# Redesigning a Helical Minibinder Against a PC4-Like Domain

The target was a transcriptional coactivator p15 (PC4) C-terminal domain-containing protein from the Terrabacteria group. Its sequence, which may be one domain of a longer protein, was:

Target: MSEIKFEKLEHIATLAETSGGYTLEVNLVSWNDKEAKVDIRRWDPQGNPKKGIALSTTEALEAAEAILQKVNF

The binder was a 94-residue minibinder built from five helices. It began as:

Starting design: NSLEDLLSLFGDLSASEKLNIAFAILGTLMQRGGASKKTKNRFIRLAKKNYNEDVRKELMKIIREAKKKGSDKEIYKYLARKLEKLIKKLEAMQ

Folding the sequences together gives this model.
Amino acid sequence: MSEIKFEKLEHIATLAETSGGYTLEVNLVSWNDKEAKVDIRRWDPQGNPKKGIALSTTEALEAAEAILQKVNF
Amino acid sequence: NSLEDLLSLFGDLSASEKLNIAFAILGTLMQRGGASKKTKNRFIRLAKKNYNEDVRKELMKIIREAKKKGSDKEIYKYLARKLEKLIKKLEAMQ
Repeated sequence: MSEIKFEKLEHIATLAETSGGYTLEVNLVSWNDKEAKVDIRRWDPQGNPKKGIALSTTEALEAAEAILQKVNF
Repeated sequence: NSLEDLLSLFGDLSASEKLNIAFAILGTLMQRGGASKKTKNRFIRLAKKNYNEDVRKELMKIIREAKKKGSDKEIYKYLARKLEKLIKKLEAMQ
């Protein structure tokens, strides 16, 4: 039985703190010793990863473009 | 799918907070391309401070061109180069 391993290599931004002390963060995260990815994810108060997504380089670019295209000034 | 998951995370975020995600993504990718942490932080700060239609158009152009590169390493290198040029442009406008 294998465990999910992660390493938060760099904290990039904390976007919000929600009820119960959860944060929404952008980090650079390595999952299971794989190459680190841009990761947008909630974290509980103990630092455990919760709902979020790990983005490939292309997915990260698509996400950035979509935000810029859709968010009004 | 990944986009739907990302959209669910954005539900409570303001326009400014959503833009900060885009800037953080670009800053992270430019750092992987060789930009220093100081330069990444400067990009994020200047993008936030100076965001307007011209900056938006320039960033979208940079992203579209970066997507055409043949590897992640070339994408990162391109982003570092172009975003550092944008930093200089924004600083000259201060």

The modelled site on the target combined a strand surface with a long helix. The strands offered apolar side chains such as the target's Ile12, Leu15, Leu24, Val26, Val38 and Ile40. The helix offered Leu61, Ala64, Ile67 and Leu68, with Glu62 and Glu65 adding negative charge. Glu10 and Glu35 were further acidic points, and Val71 and Phe73 lay near the chain's end.

In the starting design, binder helices 1 and 2 covered much of the apolar surface. Lys40 on helix 3 paired with the target's Glu10, helix 4 lay along the target's helix, and helix 5 reached Thr57. The structures, and the direction of every binding change below, were computed and never confirmed by measurement. Each design was compared with the running best, the most favorable version found up to that point.

## 1. Ile21 to Thr

Ile21 sat on binder helix 2 and was changed to Thr. Regarding the target, the Ile21 to Thr variant was predicted to be a far better binder than the running best, here the starting design. Ile21 had packed against the target's Leu15 and Ile67, and Thr21 met the same two residues. Thr is smaller and more polar than Ile, yet the contact pattern did not show why so large a gain was predicted. The change was carried forward.

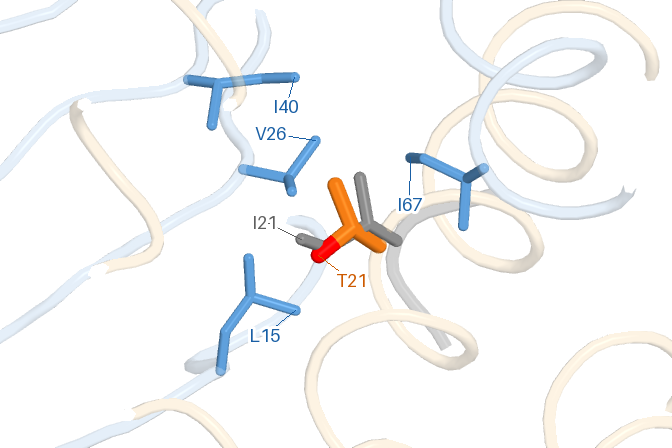
Close-up of Ile21 to Thr, with the old side chain in gray, the new one in orange and the target's Leu15, Val26, Ile40 and Ile67 in blue. The close-ups each come from a single predicted structure, whose polar contacts are dashed; only those that persist from model to model count as bonds in the text.

## 2. Phe10 to Leu and Arg32 to Lys

Phe10 on helix 1 became Leu, and Arg32 on helix 2 became Lys. Binding to the target after the two changes was predicted to improve on the running best, tentatively. Leu10 kept Phe10's packing on the target's Ile67. Lys32 kept the salt bridge with the target's Glu35 and the hydrogen bond to the backbone of Ala36, but lost the packing on Leu28. Nearby, binder Leu9 gained contact with the target's Leu24 and Leu13 with Leu15, while Ser8 lost a hydrogen bond to Lys51. The added apolar contact may have helped, though the gain could not be assigned to either change. Both were carried forward.

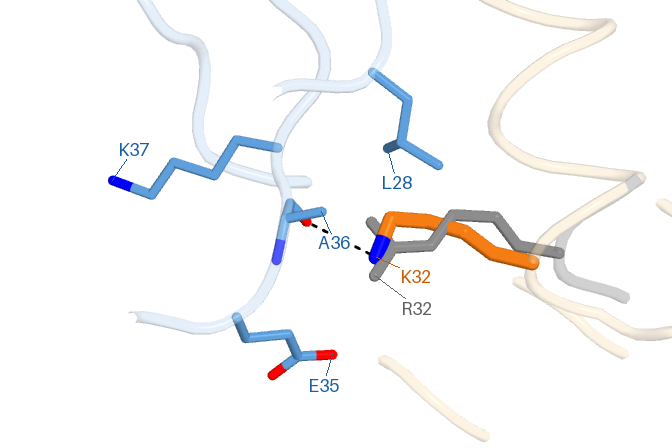
Close-up of Arg32 to Lys, with the target's Leu28, Glu35, Ala36 and Lys37.

## 3. Tyr51 to Ala

Tyr51, in the loop between helices 3 and 4, was changed to Ala. The effect of Tyr51 to Ala on binding was predicted to be neutral against the running best. Tyr51 had packed on the target's Leu68 and Phe73, and Ala51 kept only Phe73. Binder Leu19 gained a contact with Phe73, which may have made up for part of the lost aromatic surface. The salt bridge from Lys32 to the target's Glu35 was also absent from this model. The running best kept its Tyr.

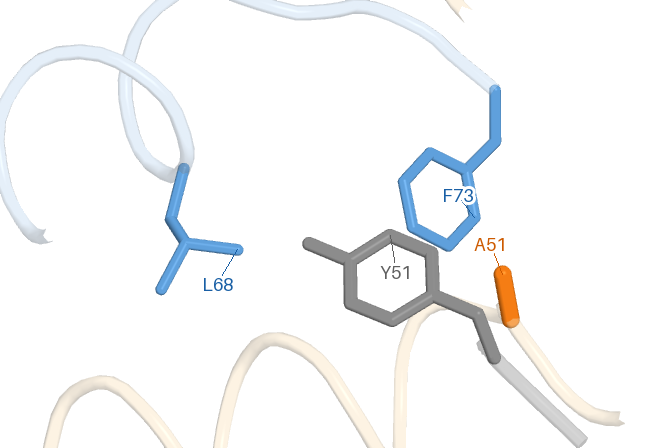
Close-up of Tyr51 to Ala, with the target's Leu68 and Phe73.

## 4. Asp5 to Ile

Asp5, on helix 1, was changed to Ile. Regarding the target, the Asp5 to Ile variant was predicted to be as good a binder as the running best. Asp5 had made only slight contact with the target's Ile53, whereas Ile5 packed against it, as expected of two apolar side chains. Binder Leu9, however, gave up its contacts with the target's Leu24 and Ile40 and gained one with Lys51. The new contact may therefore have been offset by those losses. The running best was unchanged.

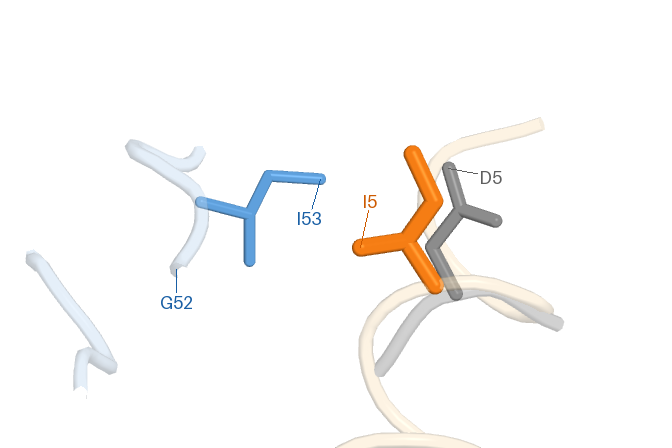
Close-up of Asp5 to Ile, with the target's Gly52 and Ile53.

## 5. Tyr76 to Thr

Tyr76, on helix 5, was changed to Thr. Binding to the target after Tyr76 to Thr was predicted to be unchanged from the running best, tentatively. Tyr76 had both packed on the target's Thr57 and hydrogen-bonded to it, while the shorter Thr76 scarcely reached it. Binder Asp72 lost its own hydrogen bond to Thr57, but Leu29 now packed there and Leu79 gained contact with the target's Leu61. These apolar gains may have balanced the lost polar ones. Tyr76 stayed in the running best.

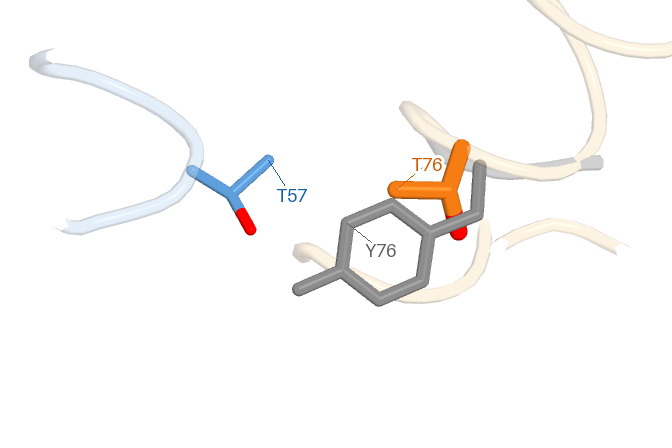
Close-up of Tyr76 to Thr, with the target's Thr57.

## 6. Leu9 to Gln and Phe23 to Met

Leu9 on helix 1 became Gln, and Phe23 on helix 2 became Met. The effect of the pair on binding was predicted to be detrimental relative to the running best. Leu9 had packed on the target's Leu24, Ile40 and Gly52, and Gln9 kept only Leu24. Met23 gained a contact with the target's Leu68, which Phe23 had hardly reached. A polar Gln probably suited this apolar pocket poorly, but the two changes were made together and the loss was not isolated to either. Neither was carried forward.

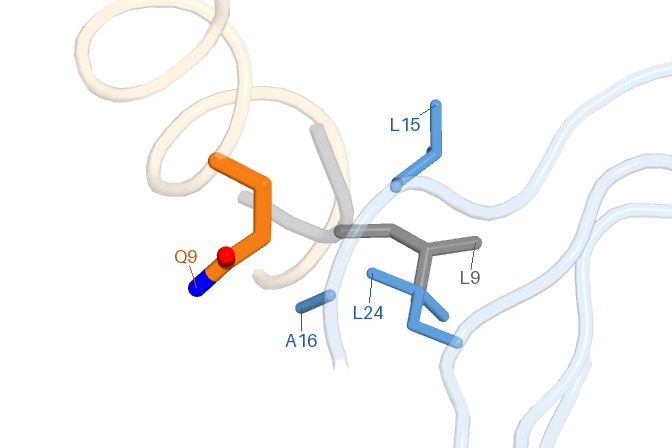
Close-up of Leu9 to Gln, with the old binder laid onto the new pose and the target's Leu15, Ala16 and Leu24 shown.

## 7. Leu7 to Phe, Leu13 to Asp and Glu53 to Ser

Leu7 on helix 1 became Phe, Leu13 in the following loop became Asp, and Glu53 on helix 4 became Ser. Regarding the target, the triple variant was predicted to be a worse binder than the running best. Phe7 kept Leu7's contact with the target's Lys70 and added Ala66 and Ile67. Ser53 still packed on Phe73. Leu13, by contrast, had packed on the target's Leu15 and Leu24, and Asp13 lost that packing. Placing a charge against an apolar patch was the likeliest cost, though no single change was tested alone. The running best stood.

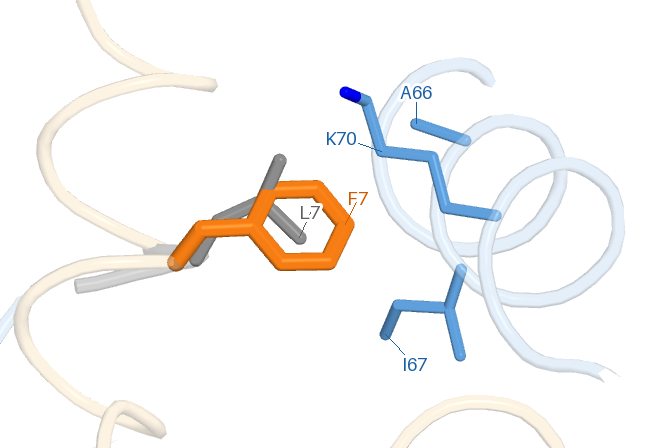
Close-up of Leu7 to Phe, with the target's Ala66, Ile67 and Lys70.

## 8. Glu17 to Leu and Met60 to Thr

Glu17 on helix 2 became Leu, and Met60 on helix 4 became Thr. Binding to the target after both changes was predicted to be unchanged from the running best, tentatively. Residue 17 made only slight contact with the target's Leu15 before and after. Met60 had packed on the target's Glu65, Leu68 and Gln69, while Thr60 kept a single hydrogen bond to Gln69. Elsewhere, binder Leu3 gained packing on Ala63 and Arg64 on Glu65, which may have compensated. The running best kept Glu17 and Met60.

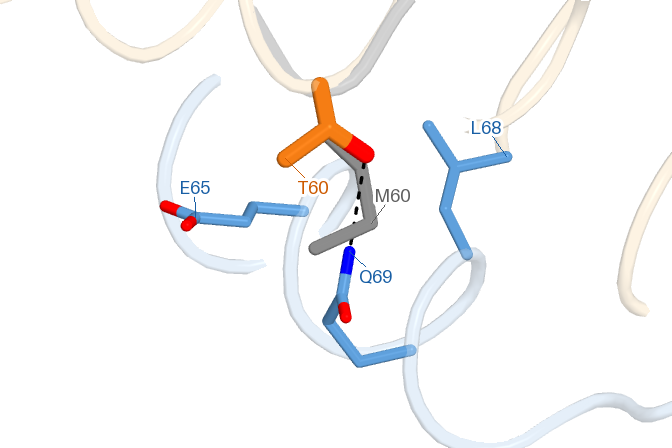
Close-up of Met60 to Thr, with the target's Glu65, Leu68 and Gln69.

## 9. Leu29 to Ala and Lys67 to Arg

Leu29 on helix 2 became Ala, and Lys67 on helix 4 became Arg. The effect of the pair on binding was predicted to be detrimental relative to the running best. Leu29 had packed on the target's Val38, Ala60 and Leu61, and Ala29 made no lasting contact with the target. Arg67 preserved Lys67's packing on Leu61 and Glu62 and its salt bridges with Glu62 and Glu65. The lost apolar bulk at position 29 was the more visible deficit, but the pairing left some doubt. Neither change was kept.

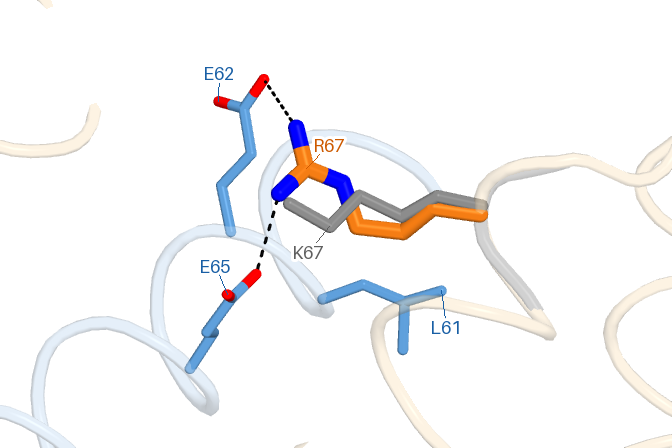
Close-up of Lys67 to Arg, with the target's Leu61, Glu62 and Glu65.

## 10. Ala22 to Val and Glu53 to Gln

Ala22 on helix 2 became Val, and Glu53 on helix 4 became Gln. Regarding the target, the double variant was predicted to be as good a binder as the running best. Val22 packed on the target's Ala64, Ile67 and Leu68, just as Ala22 had, and Gln53 retained the contact with Phe73. Both positions thus kept their partners, which was consistent with the flat result. Neither change entered the running best.

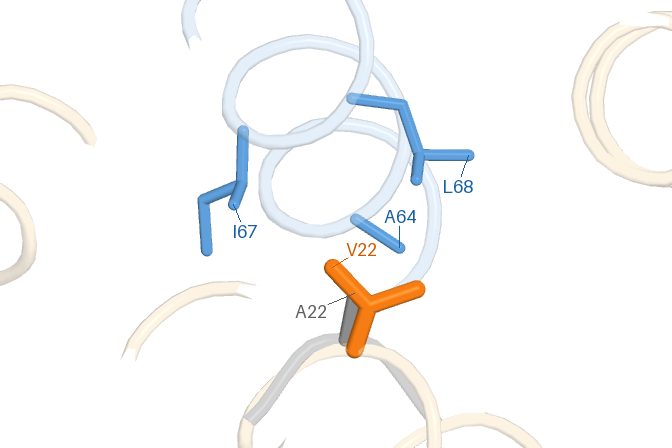
Close-up of Ala22 to Val, with the target's Ala64, Ile67 and Leu68.

## 11. Ile63 to Lys and Tyr76 to Leu

Ile63 on helix 4 became Lys, and Tyr76 on helix 5 became Leu. Binding to the target after the two changes was predicted to be unchanged from the running best, tentatively. Ile63 had packed on the target's Leu61, Ala64 and Glu65. Lys63 gave up Ala64 but formed salt bridges with Glu62 and Glu65, while neighboring Arg64 lost its own salt bridge with Glu65. Leu76 still packed on Thr57 without Tyr76's hydrogen bond. The new opposite-charge pairs may have offset the losses. The running best was left as it was.

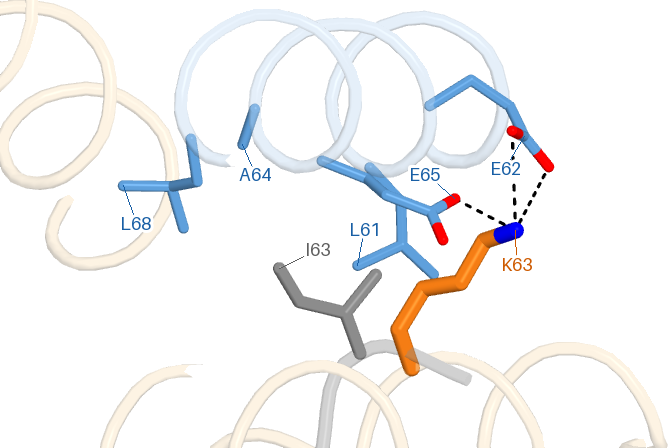
Close-up of Ile63 to Lys, with the target's Leu61, Glu62, Ala64, Glu65 and Leu68.

## 12. Ala15 to Val

Ala15, near the start of helix 2, was changed to Val. The effect of Ala15 to Val on binding was predicted to be neutral against the running best. Ala15 had lain close to the target's Val71 and Asn72 with little real contact, and the larger Val15 packed on Val71. One more apolar contact at this edge of the site apparently counted for little. Ala15 stayed.

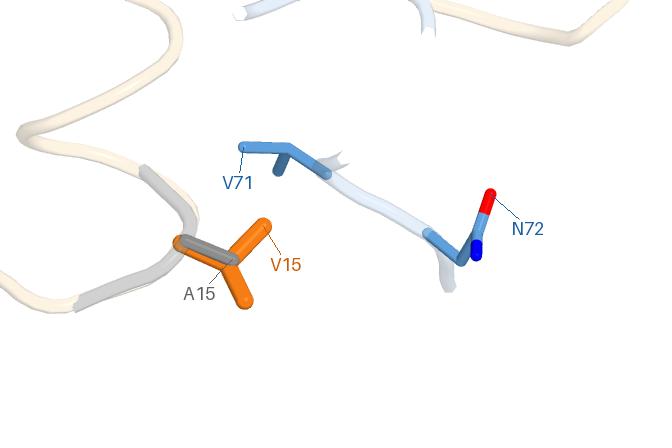
Close-up of Ala15 to Val, with the target's Val71 and Asn72.

## 13. Asn20 to Leu, Gln31 to Phe and Ile63 to Ala

Asn20 and Gln31 on helix 2 became Leu and Phe, and Ile63 on helix 4 became Ala. Regarding the target, the triple variant was predicted to be a better binder than the running best. Asn20 had made only slight contact with the target's Ala13 and Leu15, and Leu20 packed on both. Phe31 exchanged Gln31's hydrogen bond to Glu10 for packing on Glu10 and Leu28. Ala63 lost most of Ile63's contact. Apolar Leu20 facing apolar neighbors was a plausible contributor, but the three changes were not separated. All three were carried forward.

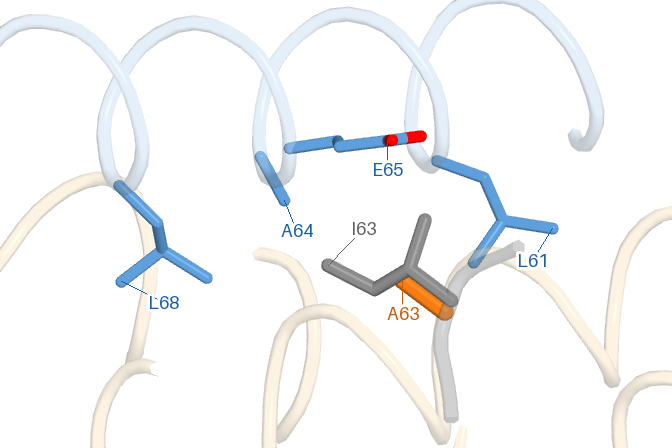
Close-up of Ile63 to Ala, with the target's Leu61, Ala64, Glu65 and Leu68.

## 14. Lys40 to Phe

Lys40, on helix 3, was changed to Phe. Binding to the target after Lys40 to Phe was predicted to be unchanged from the running best, tentatively. Lys40 had packed on the target's Glu10 and Ile12 and formed a salt bridge with Glu10. Phe40 kept the packing but, being uncharged, could not keep the salt bridge. The retained packing may have been enough to hold the prediction level. The running best kept Lys40.

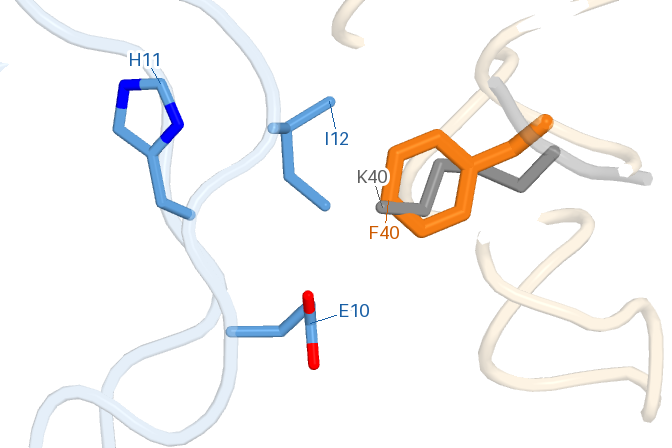
Close-up of Lys40 to Phe, with the target's Glu10, His11 and Ile12.

## 15. Leu20 to Gln, Phe31 to Val and Lys67 to Arg

Leu20 and Phe31 on helix 2 became Gln and Val, and Lys67 on helix 4 became Arg. The effect of the three changes on binding was predicted to be detrimental relative to the running best. Gln20 kept the target's Leu15 but lost Ala13, and Val31 barely met Glu10 where Phe31 had packed on Glu10 and Leu28. Arg67 kept its contacts with Leu61 and Glu65 and added packing on Glu62. Reduced apolar contact along helix 2 was the likely cause, yet Lys67 to Arg had also been present in the ninth design, so a share for it could not be excluded. None was kept.

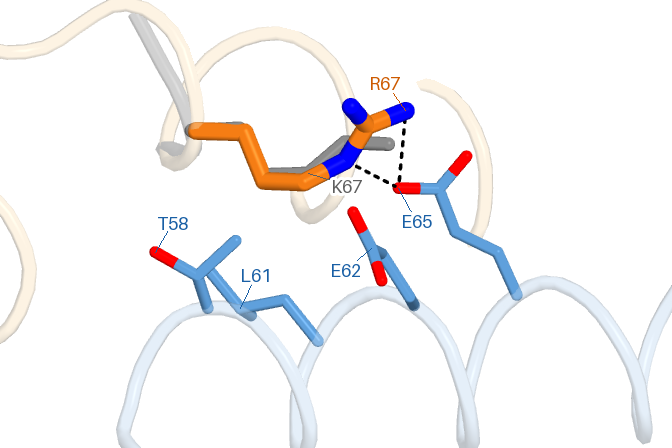
Close-up of Lys67 to Arg, with the target's Thr58, Leu61, Glu62 and Glu65.

## 16. Phe31 to Glu and Lys37 to Arg

Phe31 on helix 2 became Glu, and Lys37 on helix 3 became Arg. Regarding the target, the double variant was predicted to be as good a binder as the running best. Phe31 had packed on the target's Glu10 and Leu28, whereas Glu31 placed a like charge close to Glu10. Arg37 preserved Lys37's packing and salt bridge with Glu10. Like charges normally repel, so the contacts did not explain the level result. The running best was unchanged.

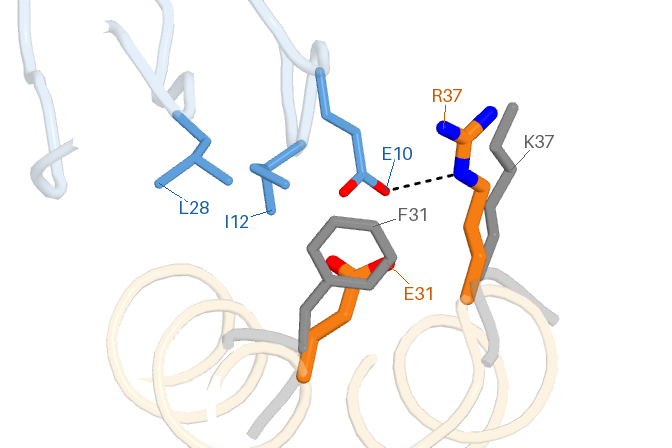
Close-up of Phe31 to Glu and Lys37 to Arg, with the target's Glu10, Ile12 and Leu28.

## 17. Lys18 to Arg

Lys18, on helix 2, was changed to Arg. Binding to the target after Lys18 to Arg was predicted to be unchanged from the running best, tentatively. Both side chains packed on the target's Val71. The change kept the positive charge and the same partner, which fitted the flat result. Lys18 remained.

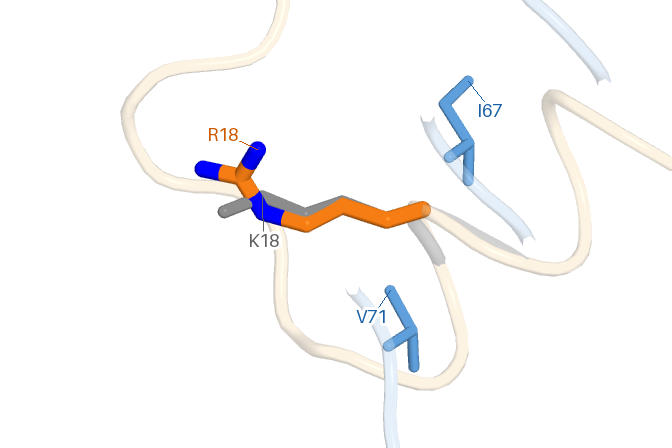
Close-up of Lys18 to Arg, with the target's Ile67 and Val71.

## 18. Lys32 to Arg and Tyr76 to Leu

Lys32 on helix 2 became Arg, and Tyr76 on helix 5 became Leu. The effect of the pair on binding was predicted to be neutral against the running best. Arg32 kept the packing on the target's Leu28 and the salt bridge with Glu35, but exchanged the hydrogen bond to the backbone of Ala36 for one to Thr57. Leu76 packed on Thr57 without Tyr76's hydrogen bond. The preserved charge pairing at Glu35 may have helped hold the prediction level. Neither change was adopted.

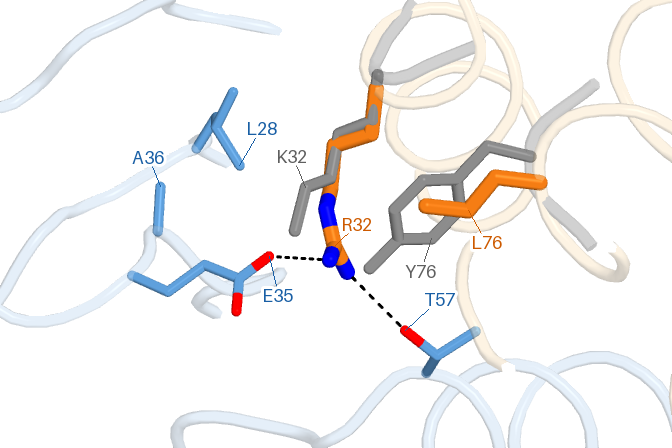
Close-up of Lys32 to Arg and Tyr76 to Leu, with the target's Leu28, Glu35, Ala36 and Thr57.

## The Final Design

The overall best was the thirteenth design. It differed from the starting design by Phe10 to Leu, Asn20 to Leu, Ile21 to Thr, Gln31 to Phe, Arg32 to Lys and Ile63 to Ala. It was predicted to bind far better than the start, and its interface was modelled with confidence.

Final design: NSLEDLLSLLGDLSASEKLLTAFAILGTLMFKGGASKKTKNRFIRLAKKNYNEDVRKELMKIAREAKKKGSDKEIYKYLARKLEKLIKKLEAMQ

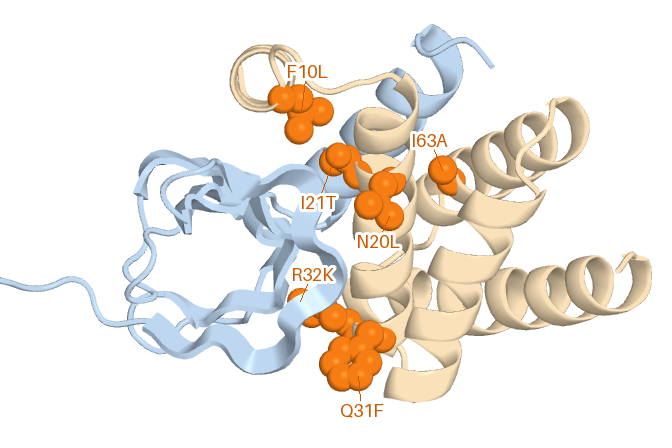
The whole final complex, with the target in pale blue, the binder in pale orange and the side chains that differ from the start as orange spheres.

## What This Target Wants From a Binder

The predictions favored an apolar face on binder helices 1 and 2, set against the target's strands and the apolar side of its helix. Leu9, Leu13, Leu20 and Leu29 appeared to carry much of it. Every design that put Gln at 9 or 20, Asp at 13 or Ala at 29 was predicted to be worse. Each such change came with others, so these were strong suspicions and not isolated results. Position 21 gave the clearest single result: Thr was strongly favored over Ile, for reasons the contacts did not reveal.

Positive side chains suited the target's acidic points. Lys32 faced Glu35, Lys37 and Lys40 faced Glu10, and Arg64 and Lys67 faced Glu65. No single one of these pairings was shown to be essential: Phe was tolerated at 40, and the contact between Lys32 and Glu35 vanished from several models whose predictions held level. Arg at 67 appeared in two weaker designs, always beside other changes, so keeping Lys there was the cautious choice.

Other positions were forgiving. Ala at 51 and Thr at 76 were each predicted to be neutral alone, and Val at 15 added a contact without a gain. Position 31 accepted Glu alongside Lys37 to Arg, so an aromatic there was not clearly required. What the predictions most advised avoiding was a polar or charged side chain, or a drastic loss of bulk, in the apolar center of helices 1 and 2. They also showed that an extra contact at the edge did not by itself promise a better binder.